# Editing a minibinder against Csm2

Target, the CRISPR system Cms protein Csm2 from Bacillota: MEQYNKHFRNSNSRSDFKSGKNNLEWEKLKKPNKPLSEYYADKEKLLLPEQYAYEVAQKFKPISTSQLRKILSQVKIAKSEAESGRFKEAKNKLFALLPLTAYNVGRCKKSERQKMNPLYLFLKENLKPETLQTEKDIFLFDELFTSIIAYHKYLKGE

Starting binder, 94 residues: QDYEEFLEELDQQFDEAFEQKFEEEIEEFEELEENGEFDEEAEKEFDAFMRAFLAAMFAKLQEQFKEFQELTGGSGSFYDFLEAFVEVLEEKMQ

The site is mostly helical. Binder helix 1 reaches target Tyr103 and Arg107, and farther along, Ser64 to Ser66. Helix 2 lies against target Arg69 to Gln74 and Asn92 to Leu100, while helix 3 covers Phe95, Pro99 and Tyr120.

All structures here are predicted, and each outcome comes from comparing computed interfaces, with nothing measured. Every variant is compared with the template, the best design so far.

## E33Y, F38Q and F78Y

Q: What happens with tyrosines in helices 1 and 3 and a glutamine in a loop?

A: Predicted affinity holds about level, and the template stays. Tyr33 loses glutamate's hydrogen bond to target Thr65, and Gln38 loses phenylalanine's packing against target Arg69. Tyr78 still touches target Asn92. New packing elsewhere, including binder Met57 against target Tyr103, may compensate.

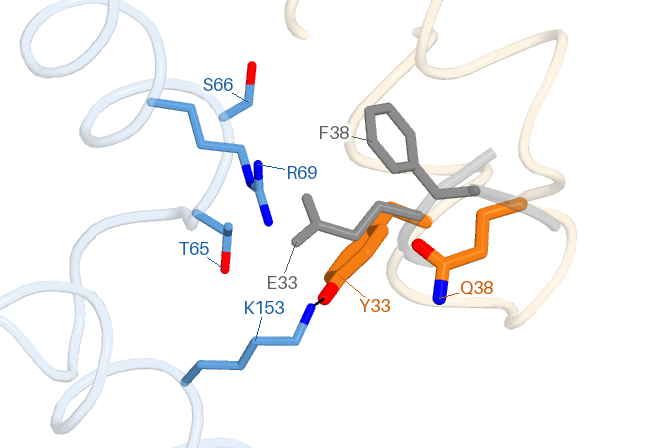
E33Y and F38Q near target Thr65, Ser66 and Arg69, with old side chains gray, new ones orange and target residues blue. The close-ups each come from a single predicted structure, whose polar contacts are dashed; the text counts only contacts that most of the models share.

## D11F, E30D and L89I

Q: How does the binder take a new ring and a shorter acid in helix 1, plus isoleucine in helix 3?

A: Predicted affinity increases, and this becomes the template. Asp11 only grazed target Tyr103, whereas Phe11 packs against it. Position 30 trades a hydrogen bond with target Ser64 for one with Ser66. Ile89 keeps leucine's contacts with target Pro99, Ala102 and Tyr103. Covering the tyrosine with a ring plausibly helps, though no edit is isolated.

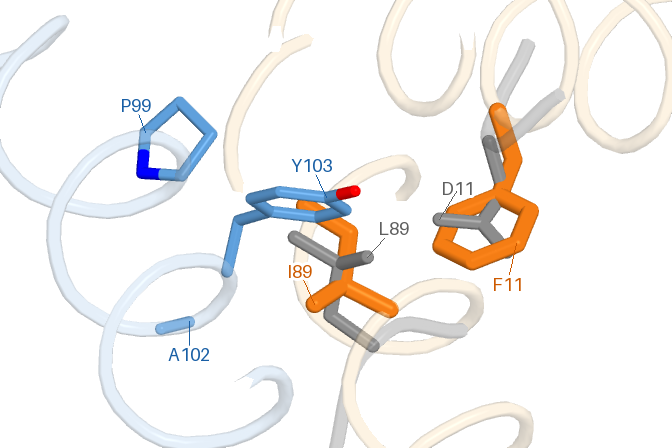
L89I and D11F with target Pro99, Ala102 and Tyr103.

## D47H and F78S

Q: What about histidine in helix 2 and serine in helix 3?

A: The variant scores far below the template and is dropped. Position 47 only brushes target Ser73 either way. Ser78 hydrogen-bonds to target Asn92, where phenylalanine packed. That bond may be poor compensation for a large nonpolar side chain.

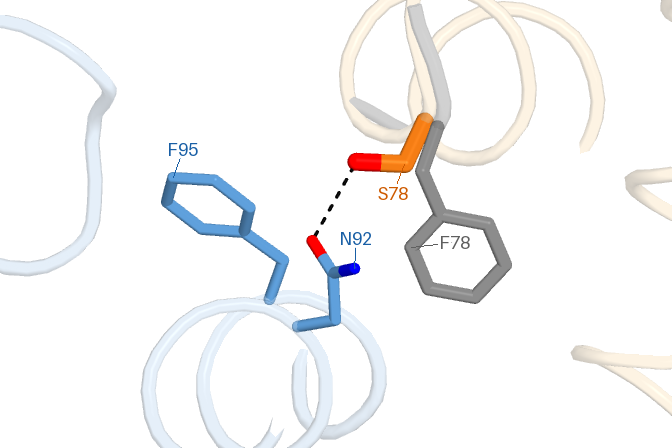
F78S beside target Asn92 and Phe95.

## L54R and F58W

Q: What do larger side chains do in helix 2?

A: They are predicted to impair binding, so neither is kept. Leu54 packed against target Ser73 and Gln74; arginine hydrogen-bonds to Ser73 and the Lys70 backbone. Trp58 retains phenylalanine's partners, target Asn92, Lys93 and Ala96. Binder Phe18 loses target Leu100 and Tyr103, suggesting that the bulk shifts the fit.

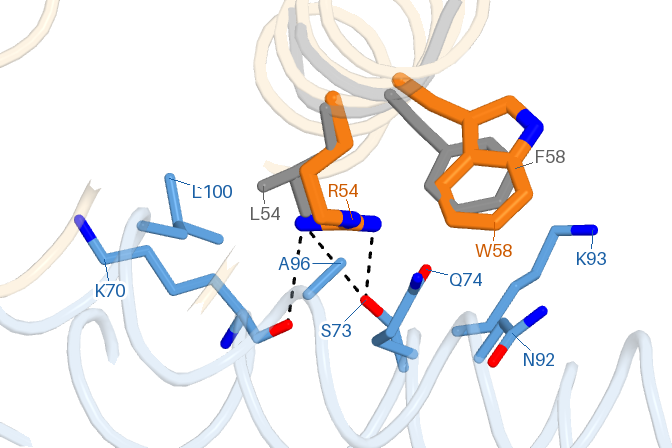
L54R and F58W near target Lys70, Ser73, Gln74 and Asn92, with the old binder laid onto the new pose.

## F18Y and E90R

Q: How do an added hydroxyl in helix 1 and a charge reversal in helix 3 fare?

A: The pair comes out ahead in the prediction and is carried forward. Tyr18 gives up target Leu100, stays against Tyr103 and hydrogen-bonds to Asn104. Glu90 hydrogen-bonded to target Tyr120; Arg90 packs against that ring and bonds to Asn117. Both combine packing with a polar partner, and either could explain the gain.

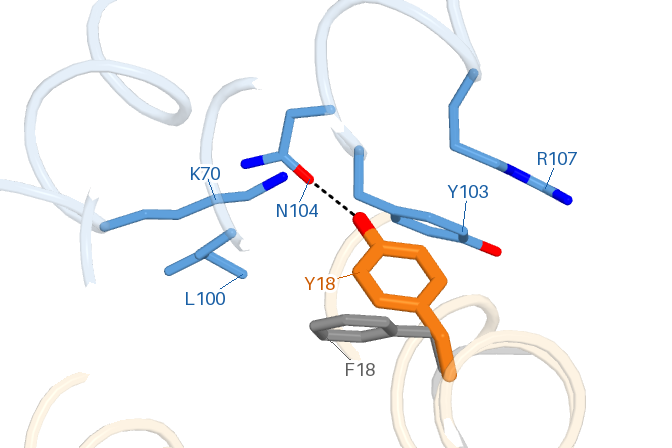
F18Y with target Leu100, Tyr103, Asn104 and Arg107.

## D30S and D47L

Q: What follows from removing an acid from each of helices 1 and 2?

A: Predicted affinity is essentially unchanged, and the template stands. Ser30 loses aspartate's hydrogen bond to target Ser66, while Leu47 remains marginal to target Ser73. Neither acid seems essential in this template.

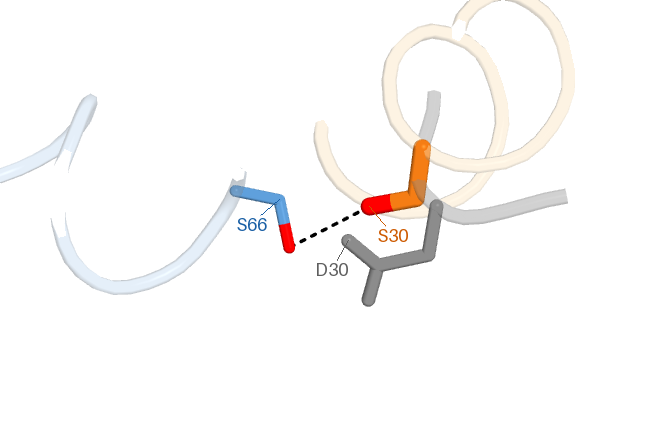
D30S beside target Ser66.

## D47E and F53Y

Q: What do two conservative edits in helix 2 bring?

A: Predicted affinity increases, giving a new template. Their own contacts do not explain it: Glu47 drifts off target Ser73, and Tyr53, like phenylalanine, only skims target Leu100. The benefit may be indirect, since binder Asp30 gains a salt bridge to target Lys70 and binder Glu33 now packs against Ser66.

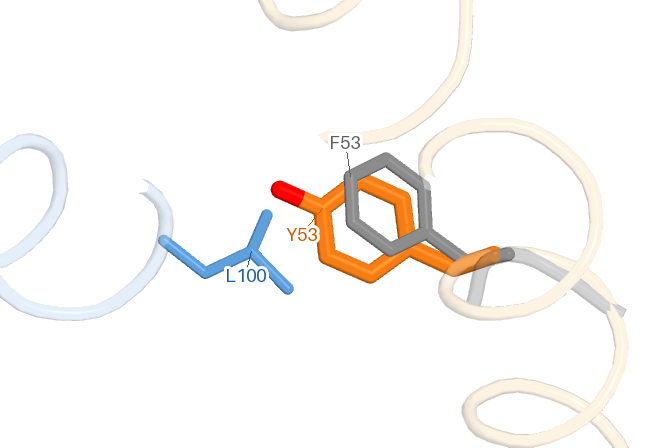
F53Y beside target Leu100.

## E19D and F78Y

Q: What if helix 1 gets a shorter acid and helix 3 a tyrosine?

A: Predicted affinity decreases sharply, and both edits are discarded. Asp19 loses glutamate's salt bridge to target Arg107, presumably for lack of reach. Tyr78 still packs against target Asn92, but binder Asp30 and Glu33 lose target Lys70 and Ser66, respectively. F78Y appeared earlier without a net cost, which casts suspicion on E19D, though the template differed.

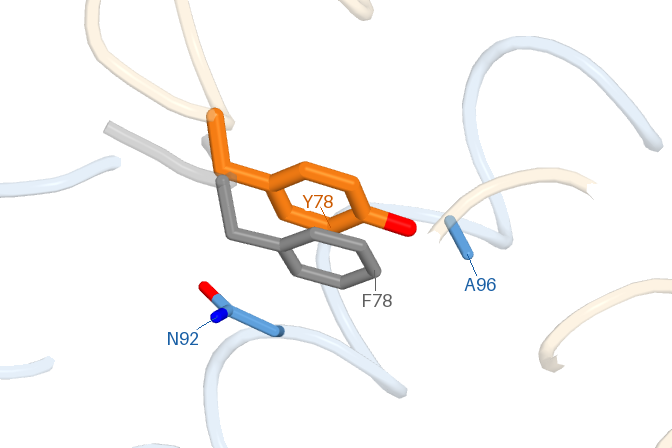
F78Y with target Asn92 and Ala96.

## I26E, E33H and F46A

Q: How do glutamate and histidine in helix 1 combine with alanine in helix 2?

A: This variant falls far behind in the prediction and is set aside. Glu26 forms a salt bridge with target Lys70, which isoleucine hardly reached. However, His33 loses glutamate's hydrogen bonds to target Thr65 and Ser66, and Ala46 loses the ring's packing against Arg69 and Lys70. The binder's Glu19 also releases target Arg107. Together, these losses apparently outweigh the new charge pairing.

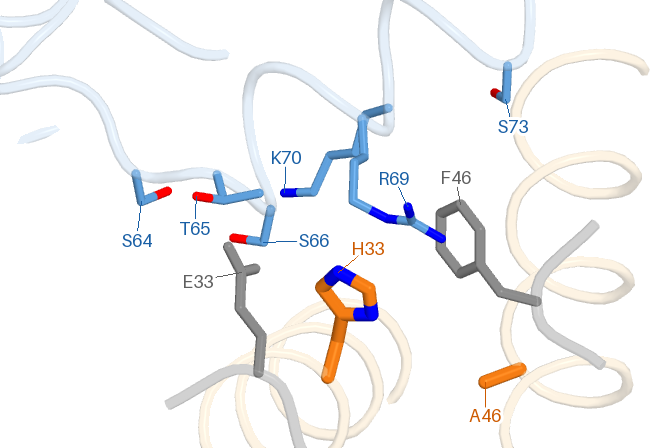
E33H and F46A near target Thr65, Ser66, Arg69 and Lys70.

## F11H, Q62Y and F78T

Q: What comes of an edit in every helix?

A: The variant scores far below the template, which stays. The model cannot place it reliably, so its contacts are unknown. Previously, Phe11 packed against target Tyr103 and Phe78 against Asn92, while Gln62 had no steady partner. Making both phenylalanines smaller and polar is a plausible cause.

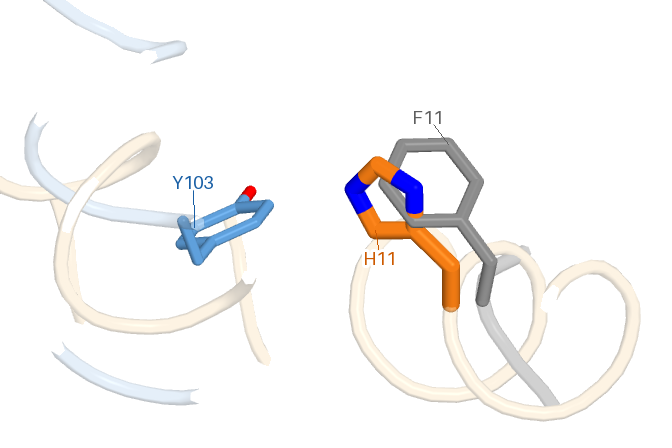
F11H beside target Tyr103, with the variant laid onto the earlier design's pose.

## F58V and Y79D

Q: What happens when helices 2 and 3 each give up a ring?

A: Predicted affinity decreases, and the template is retained. Val58 keeps target Lys93 but loses Asn92 and Ala96. Asp79 keeps target Phe95 and Pro129 but loses Lys128. Both cover less surface, and an acid probably suits those nonpolar neighbours poorly.

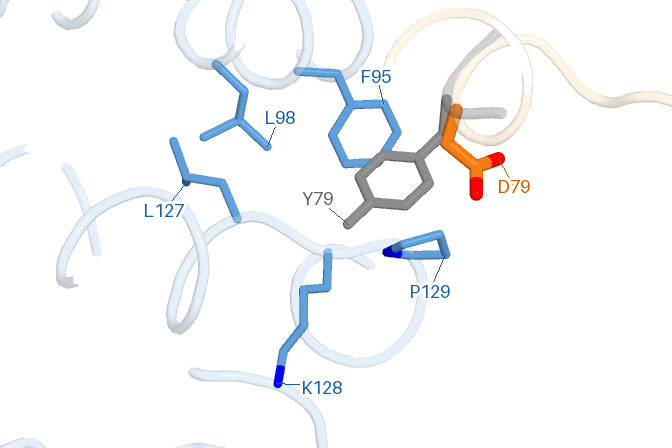
Y79D with target Phe95, Lys128 and Pro129.

## F14Y, E33Q and E47Q

Q: What do a hydroxyl and an amide in helix 1 do alongside an amide in helix 2?

A: The combination comes out behind in the prediction and goes no further. Tyr14 stays against target Tyr103 and adds a hydrogen bond to the Leu100 backbone. Previously unpartnered position 47 bonds to target Ser73. Gln33 still touches target Thr65 but loses glutamate's hydrogen bonds there and at Ser66. That loss may matter, as may binder Met57 leaving target Leu100.

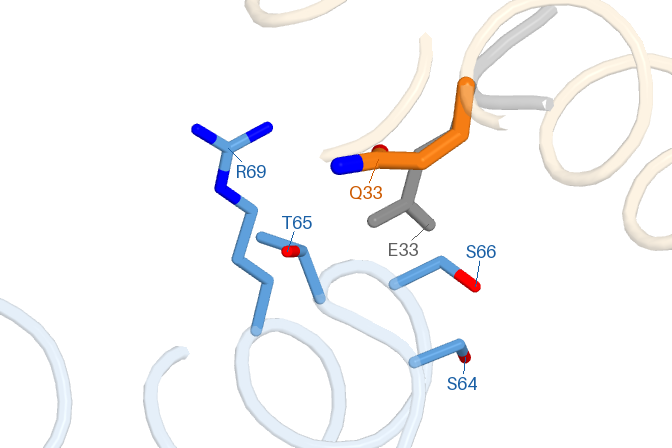
E33Q near target Ser64, Thr65, Ser66 and Arg69.

## E16R, I26L and L54T

Q: How do arginine and leucine in helix 1 fare with threonine in helix 2?

A: The prediction is about even, so the template remains. Position 16 has no steady target contact either way, and Leu26 packs against target Lys70 more than isoleucine did. Thr54 leaves target Ser73, hydrogen-bonds to Gln74 and touches Ile77 and Lys93. A compact polar residue seems acceptable here.

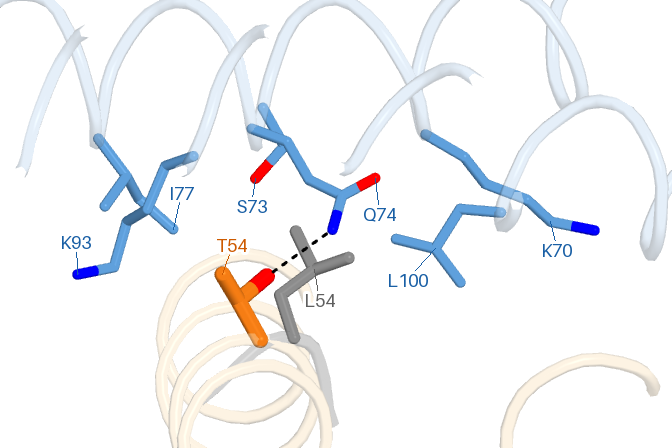
L54T among target Ser73, Gln74, Ile77 and Lys93.

## E33D and L54T

Q: What if that threonine accompanies a shorter acid in helix 1?

A: Predicted affinity hardly moves, and the template is unchanged. Thr54 again replaces leucine's packing with a hydrogen bond to target Gln74. Asp33 preserves glutamate's bonds to the backbone of target Thr65 and Ser66, plausibly because either carboxylate can accept them.

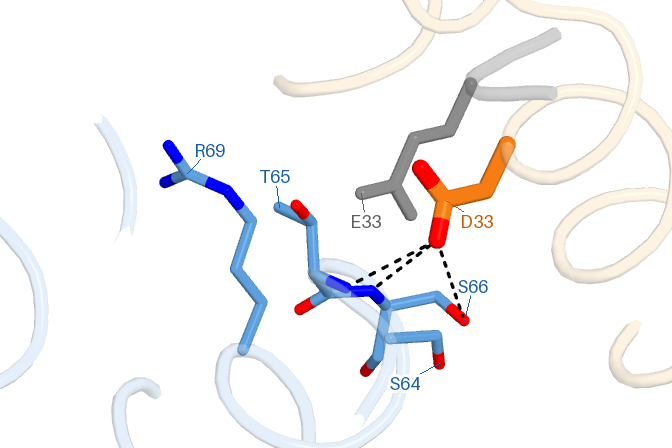
E33D with target Thr65, Ser66 and Arg69.

## E19Q and E33R

Q: What follows when helix 1 swaps acids for an amide and a base?

A: The edits are predicted to impair binding and are not adopted. Neutral Gln19 loses the salt bridge to target Arg107. Arg33 abandons target Thr65 and Ser66 and sits near Arg69, where like charges probably repel. Binder Phe38 and Phe46 also lose their packing against that arginine.

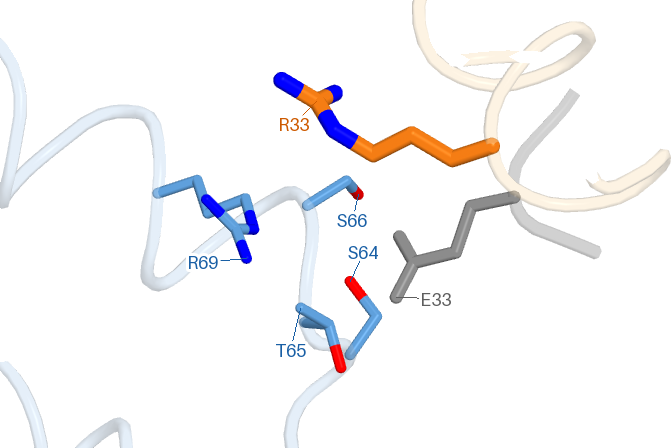
E33R near target Thr65, Ser66 and Arg69.

## E33K and V86G

Q: And what of lysine in helix 1 with glycine in helix 3?

A: The variant scores below the template, which is kept. Lys33 cannot accept glutamate's hydrogen bonds and only grazes target Ser66; binder Phe38 and Phe46 again lose target Arg69. Gly86 gives up most of valine's packing against target Leu98, Pro99 and Tyr120, and may loosen its helix. Either edit could be responsible.

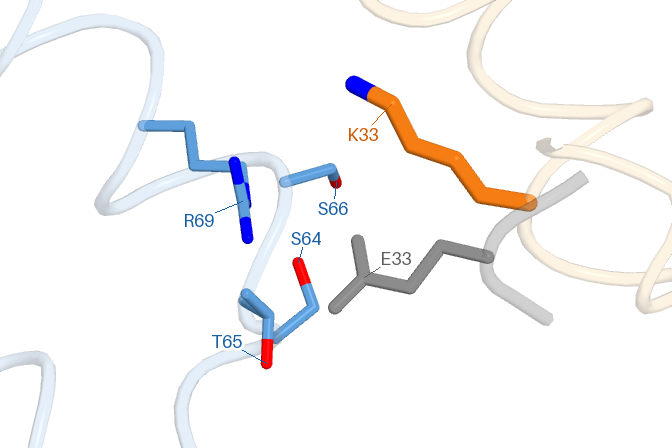
E33K near target Thr65, Ser66 and Arg69.

## The final design

The best design overall carries D11F, F18Y, E30D, D47E, F53Y, L89I and E90R. It scores far above the start, with a confidently predicted interface.

Final sequence: QDYEEFLEELFQQFDEAYEQKFEEEIEEFDELEENGEFDEEAEKEFEAFMRAYLAAMFAKLQEQFKEFQELTGGSGSFYDFLEAFVEVIREKMQ

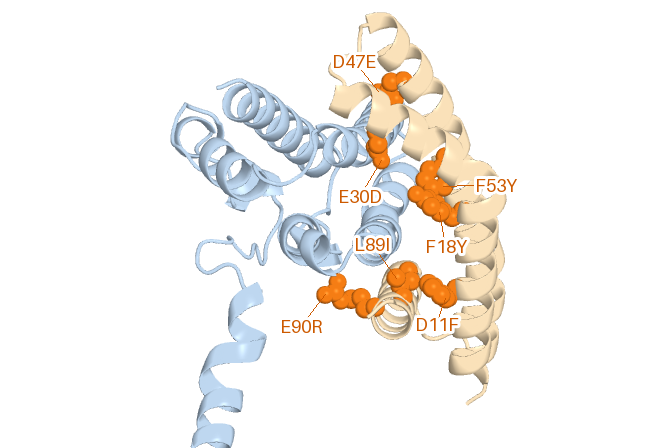
The final complex, with the target pale blue, the binder pale orange and side chains that differ from the start as orange spheres.

## What this target wants

Because the edits come in groups, preferences at single positions are inferences. The predictions favor aromatic binder residues at 11, 14 and 18 around target Tyr103, and nonpolar ones at 82, 85, 86 and 89 over target Pro99. They also favor keeping rings at binder 46, 58, 78 and 79, against target Arg69, Asn92 and Phe95. Arginine at binder 90 suits target Tyr120.

Acids complete the modelled interface: binder Asp15, Glu19 and Glu23 at target Arg107, and binder Asp30 at target Lys70. Binder position 33 takes glutamate or aspartate against the target's Thr65 and Ser66 backbone, although the starting design tolerates tyrosine there alongside other edits. Binder 54 accepts leucine or threonine.

The predictions argue against a small polar residue at binder 78, a shortened or neutralized Glu19, a positive charge at 33, enlarging 54 and 58 together, and trading broad packing for an isolated hydrogen bond.